# Editing a nanobody against a DUF7673 domain-containing protein

The target is a DUF7673 domain-containing protein: MKTQTLTREEFIAQFIAKQEQERANCADMRKDPQACATVLWKLACGDTSGGRAASALLLSLWNNHFAANMRDVMGNLDIKHTEAVLGLLEHMGGGCWLERYLTQDQIVRVIDQWGEFHEVRRVRA

The starting nanobody, numbered sequentially along its chain: DVQLVESGGGSVQAGGSLRLSCAASGRLFKYALIAWFRQAPGKEREFVVAINQMDGSTSYADSVKGRFTISVDNAKDTVYLQMNSLKPEDTAVYYCAAAFFYSTPPEEYLYWGLGTQVTVSS

Predicted structure:
């Protein structure tokens, strides 16, 4: 007598469908770089592993004094926030950077909370 | 926020030297690229030199290369512009400015000093 609720194939299919639905729920945000920046900023203001991950991404997009390990960033964010990262990154570069979407006061708030964790250490030759 | 105050301007004969100072303060100063701009009467504000505090790299306008030197005293939070072999065409108001990455258009700079006058007599 079996008591399994799902086969391996059924589990994989349900997992993929849930992820697709979660990404679809982010579609309006994903197209709006301001909304993406705001969502990540709100998370970065929190004292959680997701806050640390979001802060690394935001500060690295603001100034080359900071760095982010992208494996750590994406590994500590849920789908809503990974979609926010992708939506924001689509608009970075070519003279367009984070300060277009966040104020200096917002950036200072993230630096106060997390800046020391993400500062690049410079070794002069 | 970054606050910038220039000093050291004055009058000098051609061939002379001046050293300008830019005293900086504010929480964001250590993250900034610091640049000098100048504006002669009737002309557009032009880029002179920048220093990136992160890696110490510098970039000079061709018209001043070899004559001007930018440096930083981190202990005093002050940027210096040493101007040697001055020419009458160097006469201008010199401005210290800050941005968060390298740029030459003045509109990309977020913080500005009030400027200091440099006059070079022939």
């Amino acid at each position: 007598m079996k008591t399994q609720t799902l086969t391996r194939e059924e589990f994989i299919a349900q997992f993929i469908a849930k992820q697709e639905q979660e990404r679809a729920n982010c579609a309006d945000m994903r197209k709006d770089p301001q909304a993406c920046a705001t969502v990540l900023w709100k998370l970065a203001c929190g004292d959680t592993s997701g806050g640390r991950a979001a802060s690394a991404l935001l500060l690295s997009l603001w100034n080359n004094h900071f760095a982010a390990n992208m494996r750590d960033v994406m590994g500590n964010l849920d789908i809503k926030h990974t979609e926010a990262v992708l939506g924001l990154l689509e608009h970075m570069g070519g003279g367009c950077w984070l300060e277009r979407y966040l104020t200096q006061d917002q950036i200072v708030r993230v630096i106060d909370q997390w800046g020391e964790f993400h500062e690049v250490r410079r070794v002069r030759a | 926020d970054v606050q910038l105050v220039e000093s050291g301007g004055g009058s000098v004969q051609a061939g002379g030297s001046l050293r300008l100072s830019c005293a900086a303060s504010g929480r964001l100063f250590k993250y900034a690229l610091i640049a000098w701009f100048r504006q002669a009467p009737g002309k557009e504000r032009e880029f002179v030199v920048a220093i990136n505090q992160m890696d110490g790299s510098t970039s000079y306008a061709d018209s001043v290369k070899g004559r001007f030197t930018i440096s930083v005293d981190n202990a005093k939070d002050t940027v210096y512009l040493q101007m040697n072999s001055l020419k009458p065409e160097d006469t201008a108001v010199y401005y210290c400015a800050a941005a968060f990455f390298y740029s030459t258009p003045p509109e990309e700079y977020l913080y500005w000093g009030l400027g200091t006058q440099v006059t070079v007599s022939s």

Nothing here is measured in a lab: the structures are computed, and each effect is a prediction model's assessment of the interface.

## Y31V/F101I

What happens when two binder aromatics, Y31 in CDR1 and F101 in CDR3, become smaller, branched residues?

Prediction: These edits are expected to weaken binding, so the starting sequence remains the working design. Y31 rests against target W62, H65, F66 and I111, and F101 against target W97. The variant cannot be placed reliably. Lost ring surface is a plausible cause, at either position.

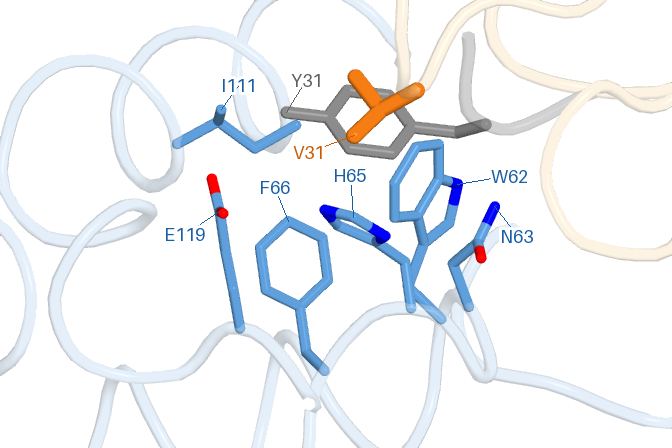
Y31V near target W62, H65, F66 and I111, with the old side chain gray, the new one orange and the target blue. Each close-up shows one of several predicted models, with close polar atoms joined by dashes; only those that persist from model to model count as bonds in the text.

## Y31S/G56T

How does serine fare at binder position 31, alongside threonine in CDR2?

Prediction: Modelled affinity falls, and no dependable pose emerges. Serine keeps a hydroxyl but lacks the ring that meets the target's aromatics. Binder G56 has no lasting target contact, which points toward Y31S without isolating it.

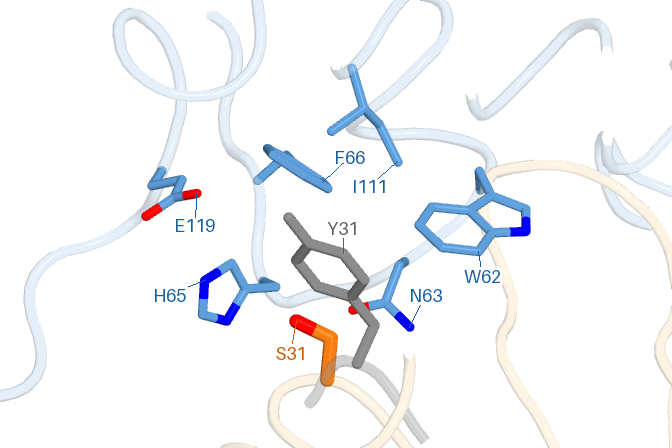
Y31S overlaid on the earlier pose, near target W62, H65 and F66.

## Y31R

What if binder Y31 alone becomes a long, positively charged arginine?

Prediction: Y31R is predicted to weaken binding. The binder's placement is again uncertain. Length apparently cannot replace a flat ring against this largely aromatic patch.

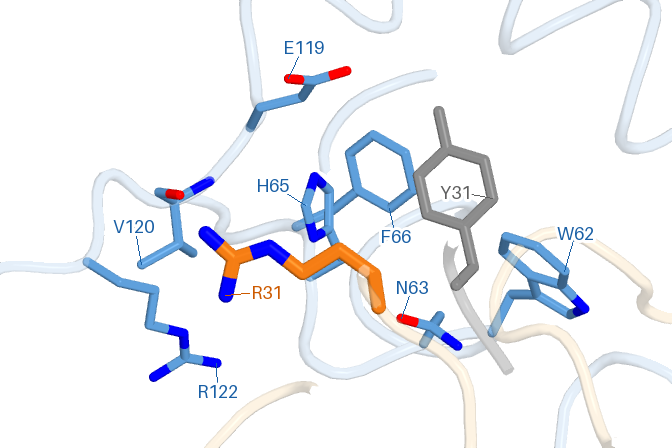
Y31R overlaid on the earlier pose, near target W62, F66, E119 and R122.

## N52S/Y102S

What follows from putting serines in CDR2 and CDR3?

Prediction: Computed affinity rises, and this becomes the working design. Binder N52 only grazes target N64, while Y102 and both serines make no steady contact, so local contacts do not explain the gain.

The binder shifts, however. Its L28 reaches target I111, and F101 leaves target W97. Binder M54 trades packing against target H65 and R122 for contact with N63 and a backbone-to-backbone hydrogen bond with N64. The smaller side chains may permit this seating.

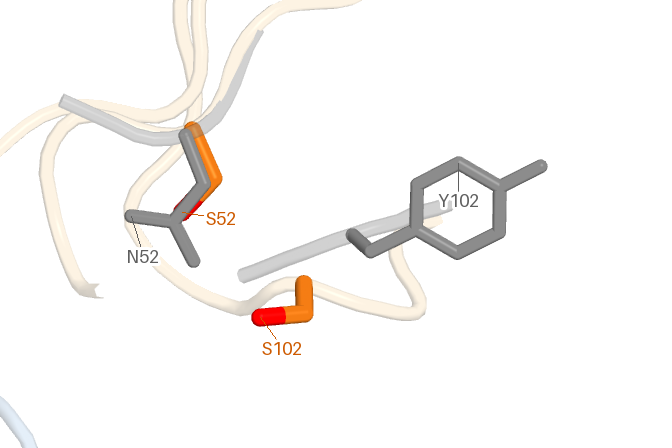
N52S/Y102S with the old binder overlaid on the new pose and no target residue close enough to draw.

## A99K/E108P

How does CDR3 respond to a lysine and a proline?

Prediction: The pair is predicted to weaken binding and is dropped. Binder A99 brushes target Q104, whereas K99 finds no stable partner. P108 meets target W97 but loses E108's backbone hydrogen bond with Q104. The pose moves, undoing the recently gained contacts with target I111, N63 and N64, which may explain the decline.

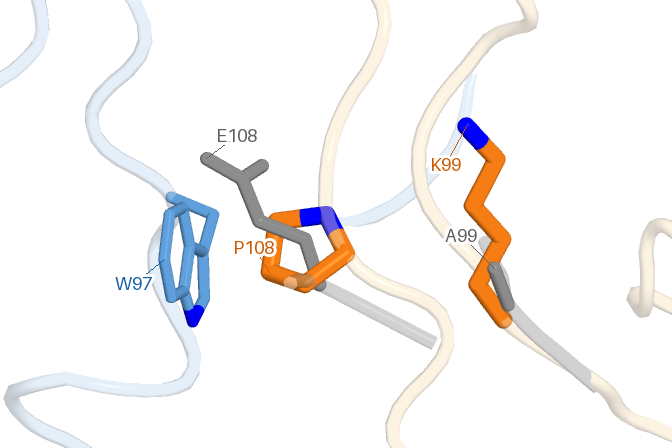
A99K/E108P near target W97, with the old binder overlaid on the new pose.

## L110F

What does a ring do in place of this CDR3 leucine?

Prediction: Expected affinity falls, so leucine stays. L110 lies against target Q104, but phenylalanine holds no contact. The binder shifts, bringing its N-terminus to Q104 and its D1 near the like-charged target D105, while L28 and M54 lose their recent gains. The ring may fit poorly in the previous pose.

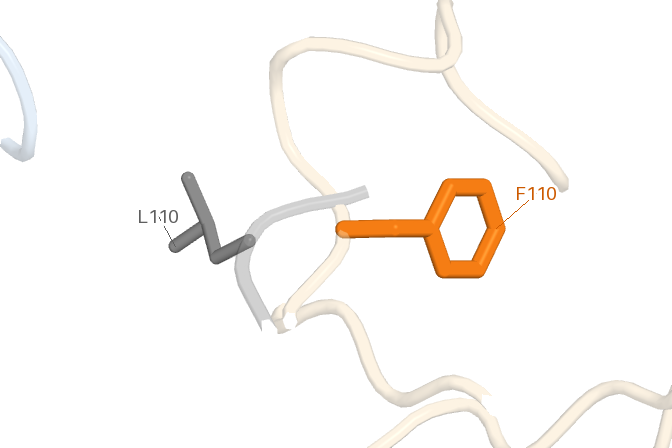
L110F with the old binder overlaid on the new pose and no target residue within drawing range.

## M54I

What if CDR2's flexible methionine becomes isoleucine?

Prediction: M54I is predicted to strengthen binding and joins the working design. Isoleucine keeps the packing against target W62 and N63 and the backbone-to-backbone bond with N64, though another hydrogen bond to N64 disappears. No new contact explains the gain; branching near the backbone may steady the loop.

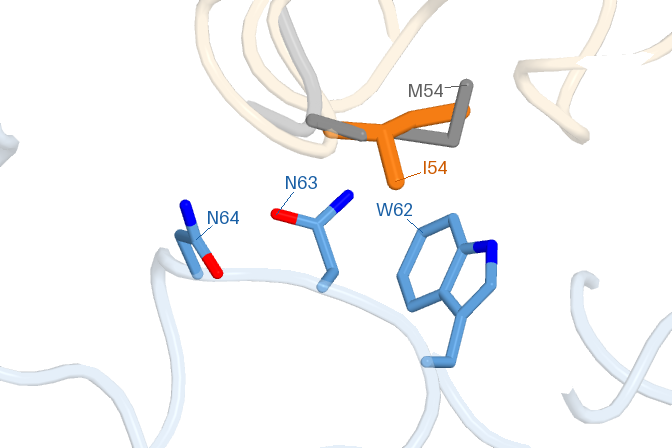
M54I beside target W62, N63 and N64.

## F101W/S103N

What comes of a larger ring and an amide in CDR3?

Prediction: Modelled affinity rises, and both edits carry forward. By now, binder F101 nestles among target W62, L98, E99, L102, T103, Q104 and I107. Tryptophan keeps these neighbours and may fill the space more fully. Binder N103 hydrogen-bonds to target E99, which serine only skims. Either edit, or both, could be responsible.

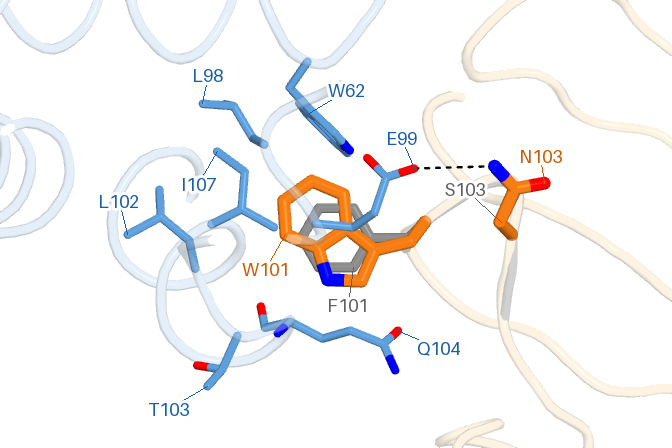
F101W/S103N among target W62, L98, E99, Q104 and I107.

## Y31L

How does leucine, hydrophobic but not aromatic, compare at binder position 31?

Prediction: Y31L is expected to weaken binding, so tyrosine stays. Leucine still meets target W62, H65 and F66, but loses I111 and E119, including the hydrogen bond to E119. Binder K30's salt bridge to E119 and L28's contact with target V108 also go. Tyrosine's ring and hydroxyl together seem to offer what none of its replacements can.

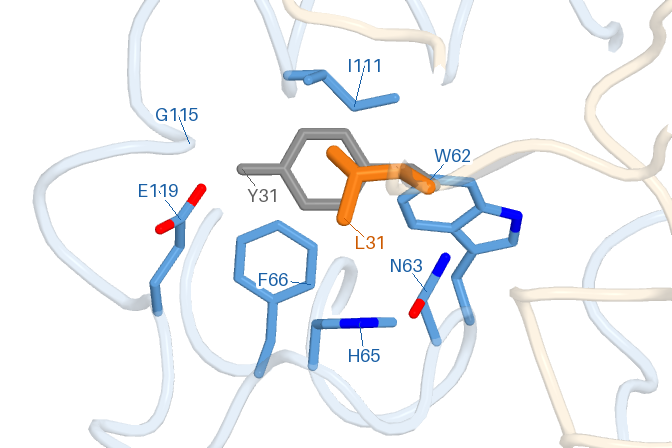
Y31L beside target W62, H65, F66, I111 and E119.

## W101Y/T104V

What happens with tyrosine and valine at these CDR3 positions?

Prediction: Computed affinity falls sharply, and neither edit is kept. Y101 hydrogen-bonds to target E99 but lies against W97, abandoning most of tryptophan's neighbours as the pose shifts. V104 loses threonine's faint contact with target Q104. Leaving the largely hydrophobic site probably costs much, though valine may contribute.

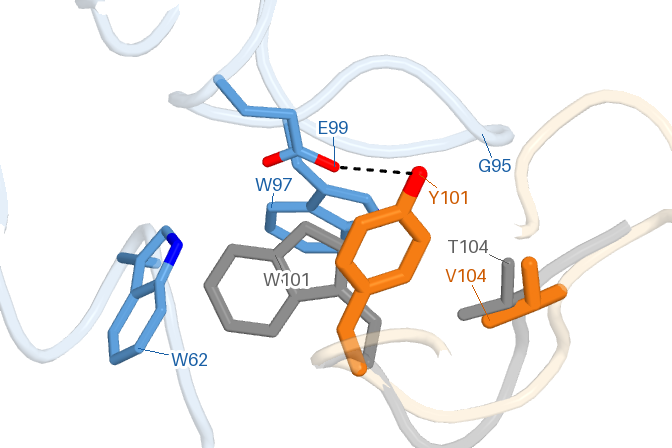
W101Y/T104V near target W62, W97 and E99, with the old binder overlaid on the new pose.

## R27H/L28Y

What if these CDR1 neighbours both acquire rings?

Prediction: The edits are predicted to weaken binding, leaving the working design unchanged. Binder R27 forms a salt bridge with target D112, which the shorter, mostly neutral histidine hardly reaches. Y28 retains target V108 and I111 and adds a hydrogen bond to D112, apparently without making up for the lost charge pair.

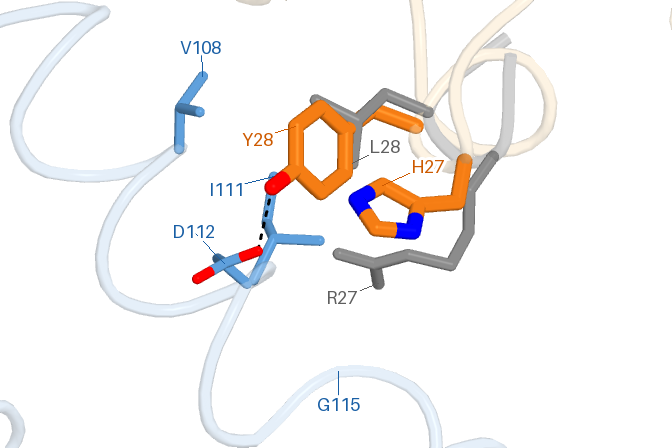
R27H/L28Y beside target V108, I111 and D112.

## D55G

What is the effect of removing this CDR2 side chain?

Prediction: Expected affinity falls steeply, so aspartate stays. The backbone hydrogen bond between D55 and target N64 gives way to a glancing contact, and binder L28 loses target V108. Glycine may also loosen the loop.

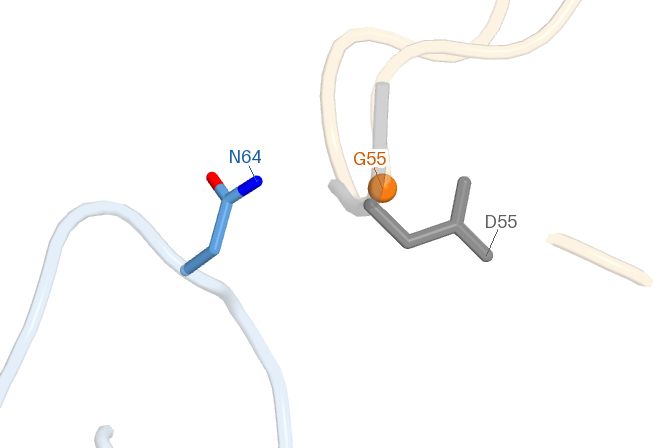
D55G beside target N64.

## I54L/L110V

How do two conservative swaps, in CDR2 and CDR3, play out?

Prediction: Together they are predicted to weaken binding greatly and are discarded. The pose shifts: L54 sits on target N64 and H65 instead of W62 and N63, losing the backbone-to-backbone bond. V110 scarcely reaches target Q104, and binder Q53 and F100 lose backbone hydrogen bonds to target H65 and W62, respectively. Shape seems to matter beyond hydrophobicity, though the edits cannot be separated.

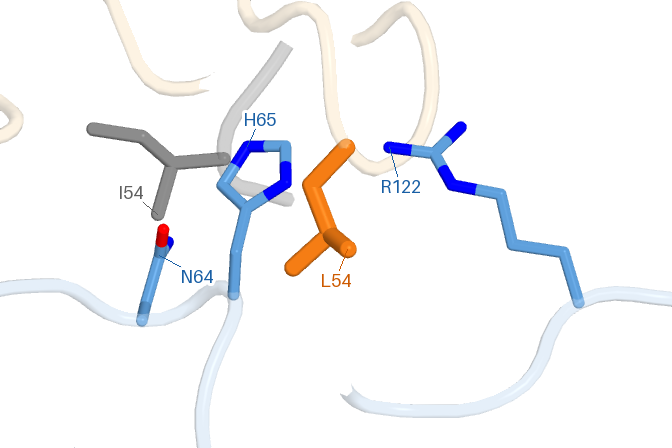
I54L near target N64, H65 and R122, with the old binder overlaid on the new pose.

## T104E

What does a negative charge do at this CDR3 position?

Prediction: Modelled affinity falls a long way, and threonine is retained. Binder T104 only brushes target Q104, yet the variant has no reliable pose. That faint contact does not explain the loss; repulsion from target E99 or a distorted loop is possible.

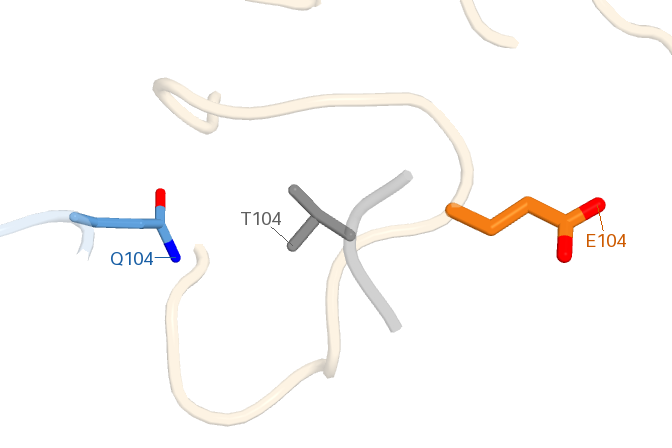
T104E overlaid on the earlier pose, near target Q104.

## L28Y/L110H

What if L28Y in CDR1 is paired with a CDR3 histidine?

Prediction: This pair is expected to weaken binding severely and is not adopted. Y28 again hydrogen-bonds to target D112. H110 still touches target Q104, but binder E108 loses its backbone hydrogen bond there. That loss may matter, as may tyrosine's bulk, since both variants containing Y28 fare worse.

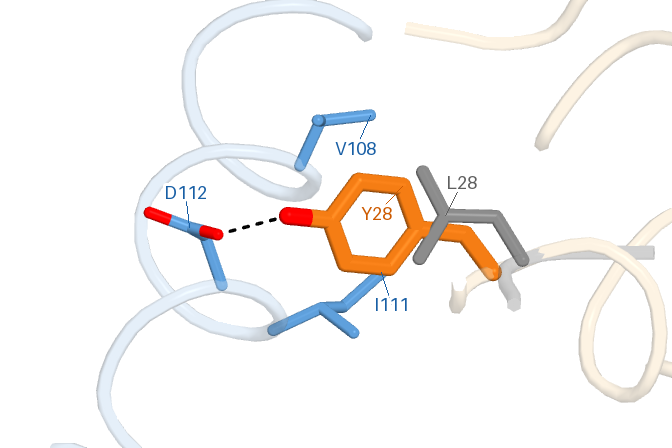
L28Y beside target V108, I111 and D112.

## The final design and what the target favors

The best design carries N52S/M54I/F101W/Y102S/S103N, with a confidently modelled interface and predicted affinity far above the start.

Its sequence: DVQLVESGGGSVQAGGSLRLSCAASGRLFKYALIAWFRQAPGKEREFVVAISQIDGSTSYADSVKGRFTISVDNAKDTVYLQMNSLKPEDTAVYYCAAAFWSNTPPEEYLYWGLGTQVTVSS

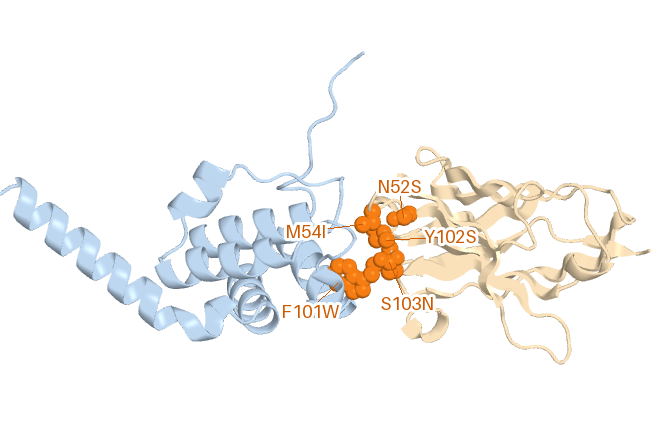
The final complex, with the target pale blue, the binder pale orange and side chains changed from the start as orange spheres.

In CDR1, the predictions favor tyrosine at 31, spanning the target's W62, H65 and F66 patch and reaching E119. Beside it, binder L28 covers target V108 and I111, while positive charges meet the target's acids: R27 with D112, and K30 with E116 and E119.

In CDR2, they favor isoleucine at 54 and aspartate at 55, which join binder Q53 in backbone hydrogen bonds along target N64 and H65. In CDR3, they favor a large aromatic W101 between target W62 and L98 to I107, together with a polar N103 facing target E99. Binder F100, E108 and L110 hold target Q104. Small serines at binder positions 52 and 102 are favored as a pair.

The predictions argue against replacing binder Y31, and against glycine at 55, glutamate at 104 or phenylalanine at 110. Paired edits also suggest caution about removing R27's charge or enlarging L28. An added hydrogen bond is no assurance of higher predicted affinity when existing contacts are lost.